User: The target is the YdhG-like domain-containing protein, from bacteria.
Target sequence: MAERRKTCTVPTTTRAARFRPGKDEQAPKSSTIDDYIASFPEDVQVILKKVRKSIRKVLPKAEEKIKYGMPALMLDERHAVYFAAWKRHIGLYPIYRSDDPIEEALEPYRDAKDTIKFPLNAPIPYALIERIVAHVAKRR
Starting nanobody, numbered sequentially along the chain: QVQLQESGGGLVQPGGSLRLSCAASGSTFSSYYFGWYRQPPGKQREWVATIFPSGGTIYADSVKGRFAISRDNAKNTVYLQMNDLKPEDTAVYYCNAWSDGAESWGQGTQVTVSS

Predicted complex (target, then binder):
């Protein structure tokens, strides 16, 4: 496993402390997936944009937000596909084990904690990401 | 559902430290993602840190390098070590737990950083 203790660079809500009275900004600004991605080096940004696009291709109507400090594409009010960049990999969460044939394709990328991780030093299998998302959406 | 109770808040001077605890009751502690949020006076609740079941951690930029989230699966407890505290860290701090669509919140603990 790549460095688990390395913190992701995550866009924060610290901008939310700025207000501009007399305009339509009454609440603090929220972080967006765009802001999250922009906080990484350009090569990681390219990868994260493609991951996001792969998920959205399967879930074109999913609400996008930052939840628990990471990008989320919502399946419903309580379930989502989450992704995050780490020092040496991209993680998808939560991808529970199942009896579905997809599990054979997932084995090279499995982590013991219901995580799929894709090393940044190897090609990212965007088509597999699409299959994962379709599988997760169907099982819900 | 997991039930959460925070403790360890209080009044502290700038530059001081506090450790918050979040005791979890109920089963399945080790499978949960835990987080800390805070609500500053007159502001919306904001995310502070997350700890994964794997032990991985992520932090808001405003606390990175000063705060450390940790978990003790044997004691069913999550911690937030807060160092180099600043007046802007003043807030009610909430523990949060989530797994597979289930989400629980504690009732919060007040942290006040006053010069």
């Amino acid at each position: 496993m790549a460095e688990r203790r390395k913190t992701c660079t995550v866009p924060t809500t610290t901008r939310a402390a700025r207000f501009r009275p007399g305009k339509d900004e009454q609440a603090p600004k929220s972080s967006t997936i765009d802001d999250y991605i922009a906080s990484f080096p350009e090569d990681v940004q390219v990868i994260l944009k493609k991951v996001r696009k792969s998920i959205r291709k399967v879930l074109p109507k999913a609400e996008e937000k930052i939840k628990y400090g990471m990008p989320a594409l919502m399946l419903d009010e309580r379930h989502a596909v989450y992704f995050a960049a780490w020092k040496r990999h991209i993680g998808l969460y939560p991808i529970y084990r199942s009896d579905d044939p997809i599990e054979e394709a997932l084995e090279p990328y499995r982590d013991a904690k219901d995580t799929i991780k894709f090393p940044l030093n190897a090609p990212i299998p965007y088509a597999l990401i699409e299959r994962i998302v379709a599988h997760v959406a169907k099982r819900r | 559902q997991v039930q959460l109770q925070e403790s360890g808040g209080g009044l502290v001077q700038p530059g001081g430290s506090l450790r918050l605890s979040c005791a979890a009751s109920g089963s399945t502690f080790s499978s949960y993602y835990f987080g800390w949020y805070r609500q500053p006076p007159g502001k919306q609740r904001e995310w502070v840190a997350t700890i994964f079941p794997s032990g991985g951690t992520i932090y808001a930029d405003s606390v990175k390098g000063r705060f450390a989230i940790s978990r003790d699966n044997a004691k069913n407890t999550v911690y937030l070590q807060m160092n180099d505290l600043k007046p802007e860290d003043t807030a009610v701090y909430y523990c949060n737990a989530w797994s597979d669509g289930a989400e629980s919140w504690g009732q919060g603990t007040q942290v006040t950083v006053s010069s």
Everything said here about binding rests on computed structure models, not on laboratory measurement. The first round makes one replacement, T50S. Thr50 of the binder sits in CDR2 and hydrogen-bonds to the backbone of the target's Tyr68. What happens?

Expert: T50S is predicted to weaken binding, so the template stays as it was. Ser50 keeps the hydrogen bond to the backbone of Tyr68, though the pose shifts. Serine lacks threonine's methyl group, so a small loss of nonpolar surface may be the reason.

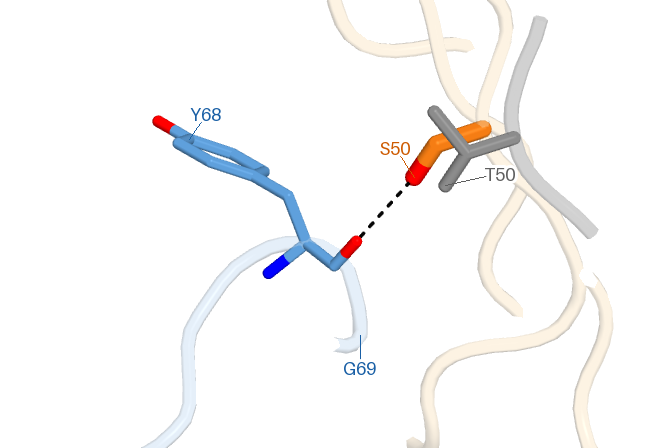
Close-up of T50S, with the old side chain gray, the new one orange, and the target's Tyr68 and Gly69 blue. Here and below, any dashes link polar atoms that lie close in one sampled model; the description keeps to bonds found in a majority of the models.

User: Next is W98V, in CDR3. The binder's Trp98 lies against Tyr68, Met70 and Tyr82 of the target. Can valine stand in for it?

Expert: This replacement is expected to hurt binding badly, and the template is kept. The model no longer settles on a placement it can trust, so no new contacts can be read. Valine is much smaller and not aromatic, which probably leaves those three target residues poorly covered.

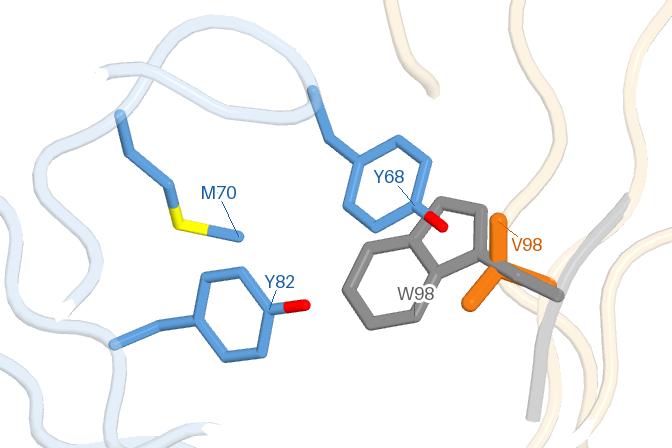
Close-up of W98V, laid onto the earlier design's pose, with the target's Tyr68, Met70 and Tyr82.

User: What about S54G? Ser54 is in CDR2 and has no lasting contact with the target.

Expert: Even so, S54G is computed to be strongly unfavorable, and the template does not change. The predicted complex loses its reliable arrangement. The contacts don't explain this. Glycine makes a chain more flexible, so a less ordered loop is one possibility.

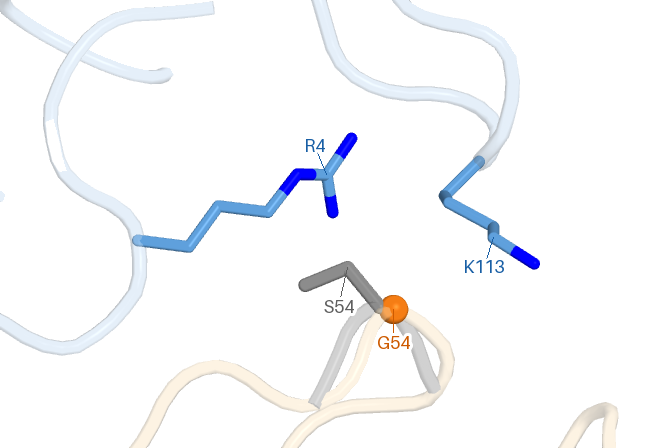
Close-up of S54G, laid onto the earlier design's pose, with the target's Arg4 and Lys113.

User: The following round combines Y32L in CDR1, G56F in CDR2 and W98Y in CDR3. Tyr32 has no steady contact, Gly56 just grazes the target's Trp86, and Trp98 covers Tyr68, Met70 and Tyr82. How does the trio do?

Expert: Together they are predicted to weaken binding severely, and the template stands. No dependable pose comes out, so the new side chains can't be assigned partners. Tyrosine is aromatic but smaller than tryptophan, which may contribute, yet nothing here separates the three.

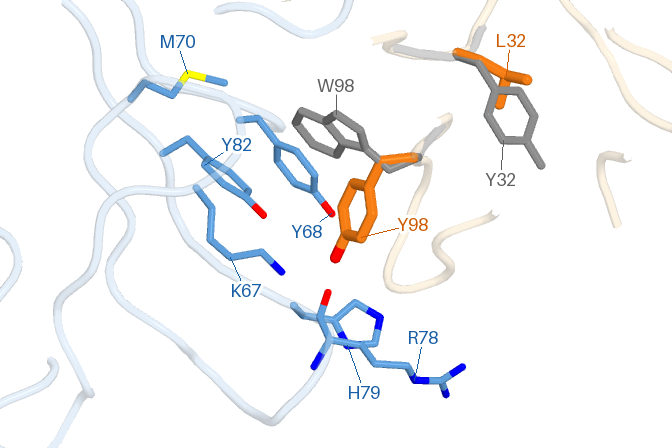
Close-up of W98Y and Y32L, laid onto the earlier design's pose, with the target's Lys67, Tyr68, Met70, Arg78, His79 and Tyr82.

User: Now I58L, at the end of CDR2. The binder's Ile58 touches Cys8, Gly69 and Trp86 of the target. Does the leucine matter?

Expert: Hardly: I58L is computed to be neutral, and the template is retained. The pose shifts, and Leu58 rests on Met70 and Trp86 instead. Both side chains are nonpolar and similar in size, which likely explains why one serves about as well as the other.

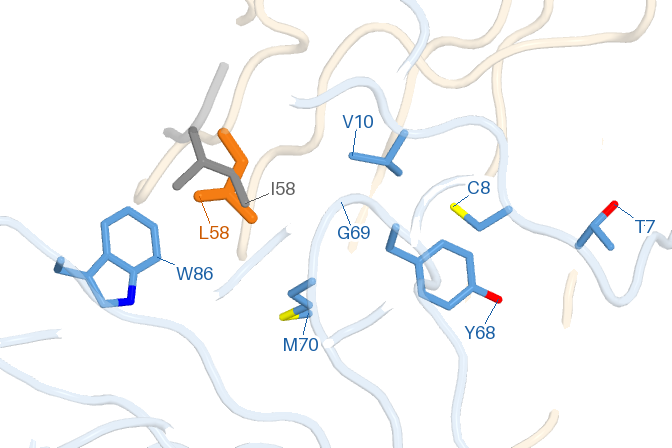
Close-up of I58L, with the target's Thr7, Cys8, Val10, Tyr68, Gly69, Met70 and Trp86.

User: Its neighbor comes next, with T57Y. Thr57 makes only slight contact with the target's Cys8 and Trp86. Could a large aromatic reach more?

Expert: It does reach more, but T57Y is expected to hurt, so the template remains. In a shifted pose, Tyr57 lies against the target's Arg5, and the binder's Tyr33 gains contact with Pro94. The contacts alone don't account for the loss; the bulk of tyrosine may force a less suitable fit.

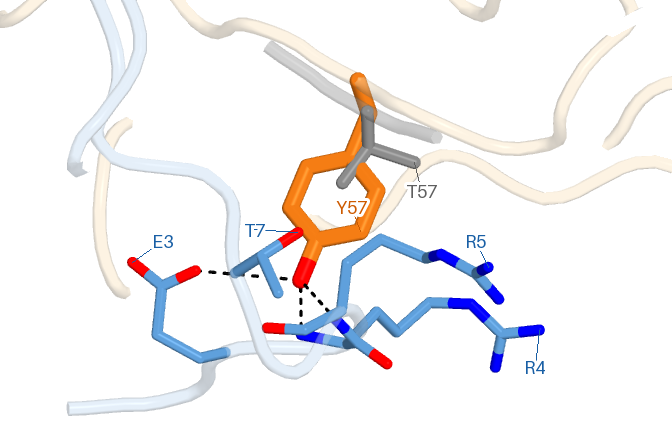
Close-up of T57Y, with the target's Glu3, Arg4, Arg5 and Thr7.

User: F52R is also in CDR2. Phe52 of the binder is set against Met70, Trp86 and Tyr93 of the target. What does arginine do there?

Expert: F52R is computed to be highly unfavorable, and the template is unchanged. The model finds no placement worth trusting. A charged side chain is probably a poor substitute for phenylalanine beside such largely nonpolar and aromatic partners.

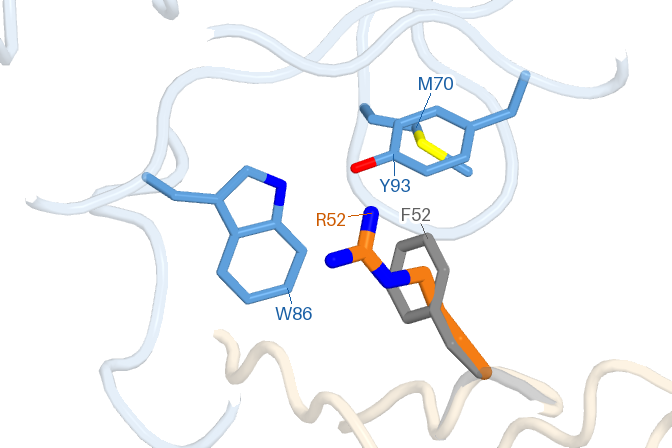
Close-up of F52R, laid onto the earlier design's pose, with the target's Met70, Trp86 and Tyr93.

User: Another trio: I58P in CDR2, with W98F and G101S in CDR3. Ile58 touches Cys8, Gly69 and Trp86; Trp98 touches Tyr68, Met70 and Tyr82; Gly101 only brushes Arg78 and His79. What is the verdict?

Expert: Binding is predicted to weaken greatly, and the template carries on. The interface can't be placed with confidence. Proline restricts the backbone and phenylalanine is smaller than tryptophan, so either could contribute, but the round can't apportion the blame.

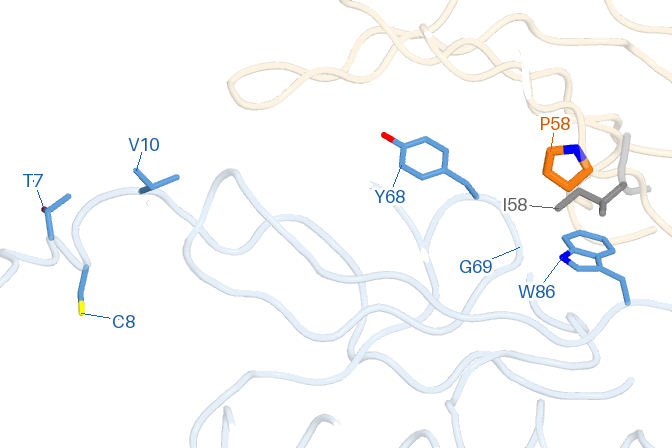
Close-up of I58P, with the target's Thr7, Cys8, Val10, Tyr68, Gly69 and Trp86.

User: T50S returns, now joined by D100N and G101I in CDR3. Thr50 hydrogen-bonds to the backbone of Tyr68, Asp100 lies against Tyr96, and Gly101 lightly meets Arg78 and His79, all on the target. How do they fare?

Expert: The set is expected to hurt far more than T50S did alone, and the template holds. Again, no convincing pose emerges. The extra damage presumably comes with the CDR3 changes, where aspartate loses its charge and glycine gains a bulky side chain, but the two aren't separated.

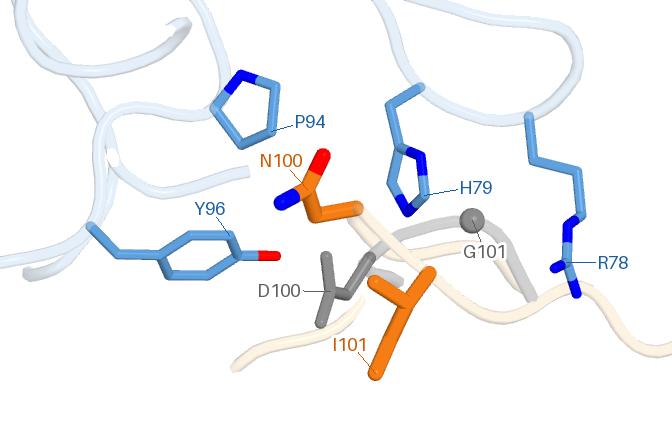
Close-up of D100N and G101I, with the target's Arg78, His79, Pro94 and Tyr96.

User: The next three are F52Y in CDR2, and S99T and G101V in CDR3. Phe52 contacts Met70, Trp86 and Tyr93; Ser99 has a faint contact with Tyr96; Gly101 has the same light touch on Arg78 and His79. Is this milder set tolerated?

Expert: No, it is computed to be very unfavorable, and the template stays in place. The model gives no contacts that can be relied on. Tyrosine adds a polar hydroxyl at 52, and valine adds bulk at 101; either might matter, and the round can't say which.

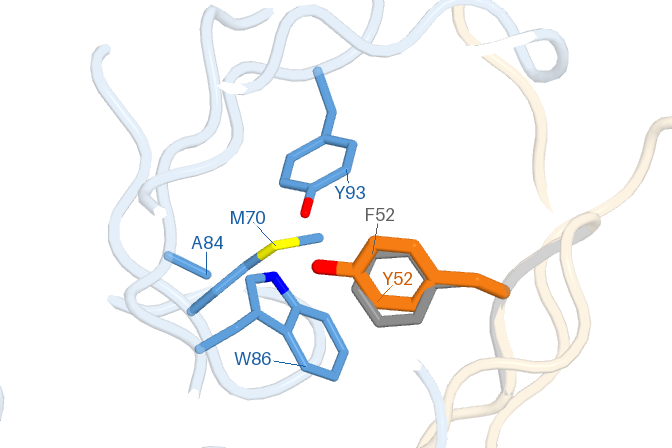
Close-up of F52Y, laid onto the earlier design's pose, with the target's Met70, Ala84, Trp86 and Tyr93.

User: G56A is a single replacement in CDR2. Gly56 barely meets the target's Trp86. Does one methyl group count?

Expert: It appears to: G56A is predicted to strengthen binding and becomes the new template. Ala56 now rests on Trp86, and the binder's framework Tyr37 gains contact with Tyr68, including a hydrogen bond to its backbone. A small nonpolar group beside a tryptophan is a plausible source of the gain.

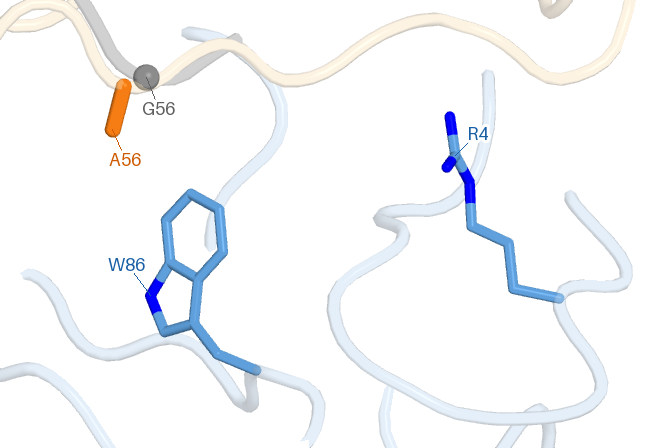
Close-up of G56A, with the target's Arg4 and Trp86.

User: On the template with Ala56, F52L is tried. Phe52 still covers Met70, Trp86 and Tyr93 of the target. Is leucine enough?

Expert: F52L is expected to hurt, so the Ala56 template is kept. Leu52 holds only Tyr93. The pose shifts: Thr50 and Ile58 gain contacts with Tyr68 and Met70, but Tyr33 loses Asp114, and Tyr37 loses its hydrogen bond to the backbone of Tyr68. Leucine's smaller, non-aromatic side chain probably covers less.

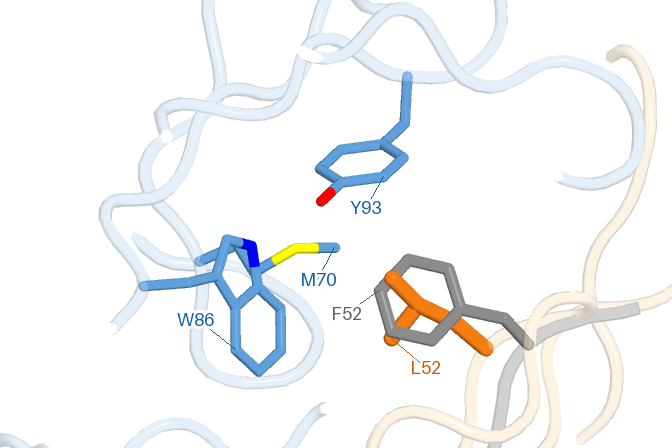
Close-up of F52L, with the target's Met70, Trp86 and Tyr93.

User: Then Y33I, in CDR1. The binder's Tyr33 packs against the target's Asp114 and hydrogen-bonds to it. What follows from isoleucine?

Expert: Y33I is computed to be strongly unfavorable here, and the template is untouched. The predicted complex has no trustworthy geometry. Isoleucine's side chain can't hydrogen-bond, so the lost link to Asp114 is a likely factor.

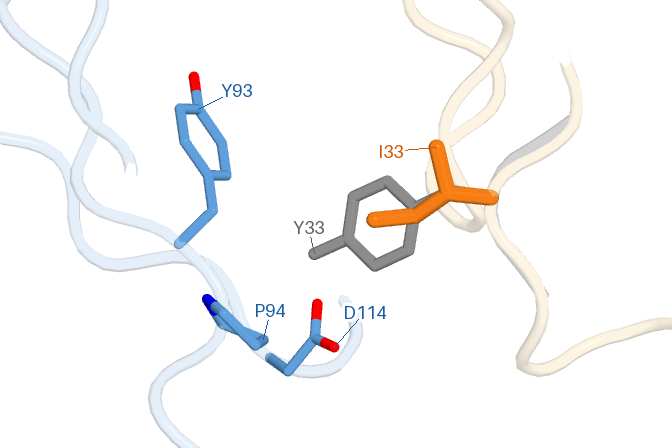
Close-up of Y33I, laid onto the earlier design's pose, with the target's Tyr93, Pro94 and Asp114.

User: S99Y puts an aromatic in CDR3, where Ser99 only skims the target's Tyr96. Help or hindrance?

Expert: Help, by prediction: S99Y is expected to improve binding and joins Ala56 in the template. Tyr99 lies firmly on Tyr96, in a pose that differs from the previous one. Contact between two aromatic side chains is a reasonable explanation, though the new pose may contribute too.

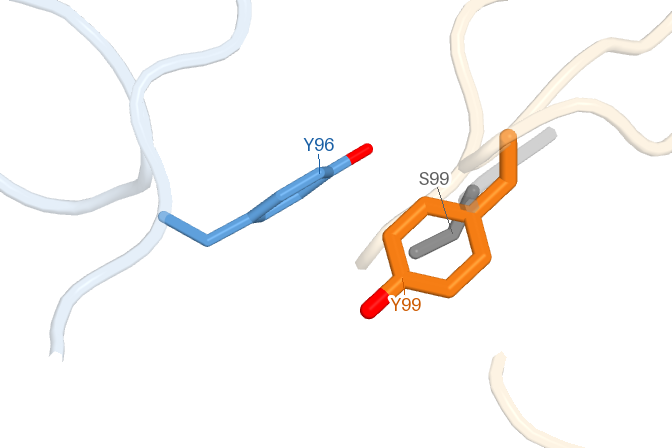
Close-up of S99Y, with the target's Tyr96.

User: With Ala56 and Tyr99 in place, Y32N, Y33I and F52L go in together. Tyr32 has no steady contact, Tyr33 hydrogen-bonds to the target's Asp114, and Phe52 covers Met70, Trp86 and Tyr93. What does the combination do?

Expert: The combination is predicted to strengthen binding, and all three enter the template. The pose is different again: Ile33 lies on the target's Tyr68 and Tyr82, Leu52 on Tyr93, and Asn32 touches nothing steadily. Y33I and F52L were each unfavorable alone on the earlier template, so their value seems to depend on context. In this pose, Ile33 has nonpolar contacts that may make up for Asp114, but no single replacement can take the credit.

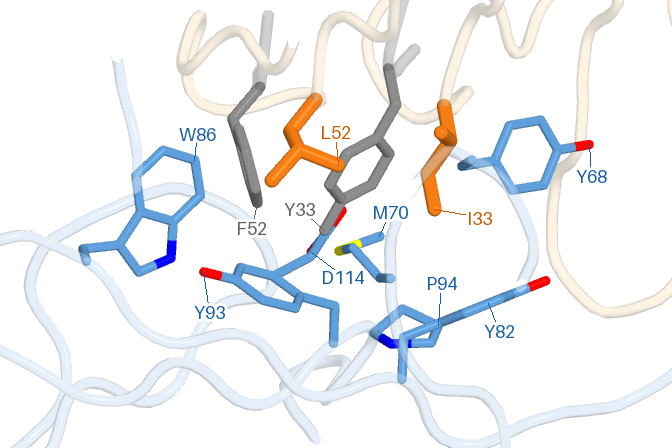
Close-up of F52L and Y33I, with the target's Tyr68, Met70, Tyr82, Trp86, Tyr93, Pro94 and Asp114.

User: On that template comes S30M, in CDR1. Ser30 barely reaches the target's Lys113. Does a longer, nonpolar side chain change much?

Expert: S30M is computed to make little difference, so the template keeps Ser30. The pose shifts, yet Met30 has the same marginal contact with Lys113. A position this lightly engaged probably has little influence either way.

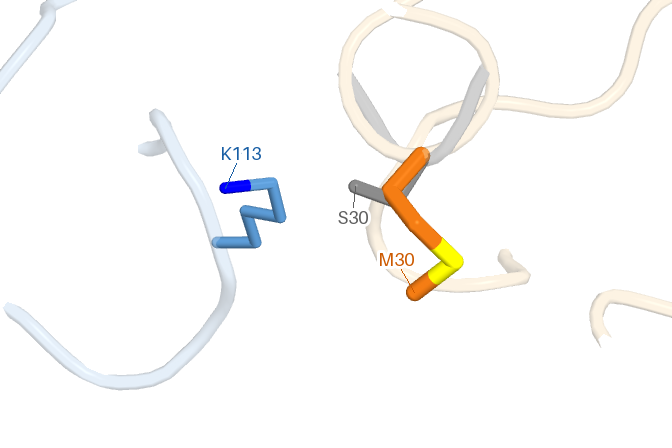
Close-up of S30M, with the target's Lys113.

User: The next trio is G35I in CDR1, with S54R and T57G in CDR2. Gly35 grazes Tyr68; Ser54 makes light contact with Ala112, Lys113 and Thr115; Thr57 does the same with Thr7 and Trp86. How does the target receive them?

Expert: Poorly: they are expected to hurt binding a great deal, and the template is not altered. The pose can't be resolved with confidence. Arginine would bring positive charge near the target's Lys113, which may be unwelcome, but the three changes can't be told apart.

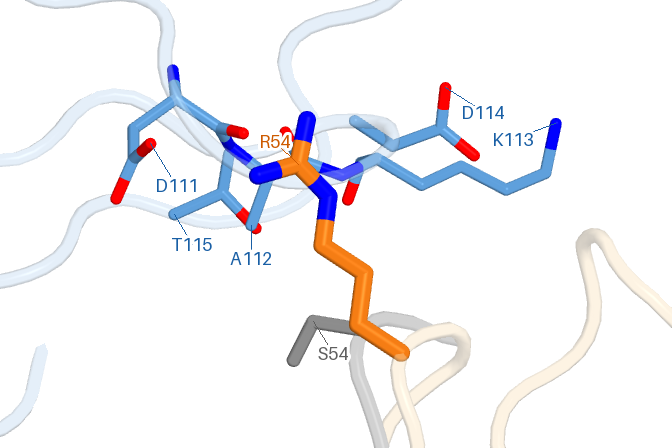
Close-up of S54R, laid onto the earlier design's pose, with the target's Asp111, Ala112, Lys113, Asp114 and Thr115.

User: Last come S30Q and I33V in CDR1 and A102L in CDR3. Ser30 barely meets Lys113, Ile33 lies on Tyr68 and Tyr82, and Ala102 has no steady partner on the target. What is the result?

Expert: This set is computed to be severely unfavorable, and the template stays. Gln30 still only grazes Lys113, Leu102 brushes Arg78, and Val33 has no steady contact. In the shifted pose, Asn96 no longer packs on Tyr68, nor Trp98 on Tyr82. Valine is shorter than isoleucine, which may explain part of the loss, though the round doesn't isolate it.

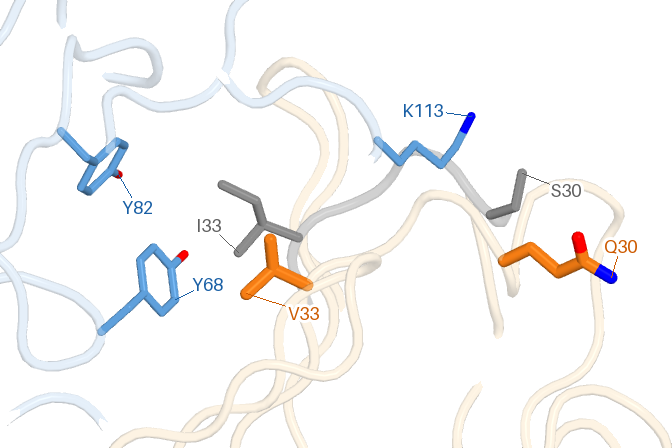
Close-up of I33V and S30Q, with the target's Tyr68, Tyr82 and Lys113.

User: Which design finishes on top?

Expert: The one carrying Asn32, Ile33, Leu52, Ala56 and Tyr99. It is predicted to bind far better than the start, with a confidently modelled interface.
Final design: QVQLQESGGGLVQPGGSLRLSCAASGSTFSSNIFGWYRQPPGKQREWVATILPSGATIYADSVKGRFAISRDNAKNTVYLQMNDLKPEDTAVYYCNAWYDGAESWGQGTQVTVSS

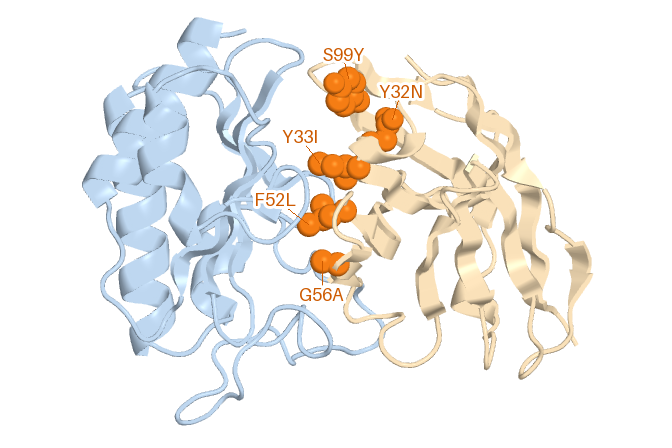
The whole final complex, with the target pale blue, the binder pale orange, and the side chains that differ from the start as orange spheres.

User: So what does this target want from a binder?

Expert: The predictions favor nonpolar and aromatic side chains over the target's Tyr68, Met70, Tyr82, Trp86, Tyr93 and Tyr96, framed by hydrogen bonds. Trp98 looks central: valine alone is very unfavorable, while tyrosine and phenylalanine appear only in failed combinations. Position 99 favors tyrosine against Tyr96, and position 56 favors small, nonpolar alanine beside Trp86. At 58, isoleucine and leucine serve about equally.

Positions 33 and 52 depend on their surroundings. Isoleucine and leucine suit the final pose, but each was unfavorable alone on an earlier template. Arginine at 52 is best avoided.

For polar contacts, keep Thr50, which bonds to the backbone of Tyr68; serine is predicted to be weaker. Asn96 and Glu103 hydrogen-bond to Tyr68, and the backbone of Asp100 does so to His79 and Tyr96, though none of the three was tested alone.

Light contact doesn't mean freedom. Glycine at 54 and tyrosine at 57 are both unfavorable, whereas position 30 tolerates methionine. Gly101 is worth keeping as a precaution: serine, isoleucine and valine there all came in failed combinations, so the suspicion is fair but unproven.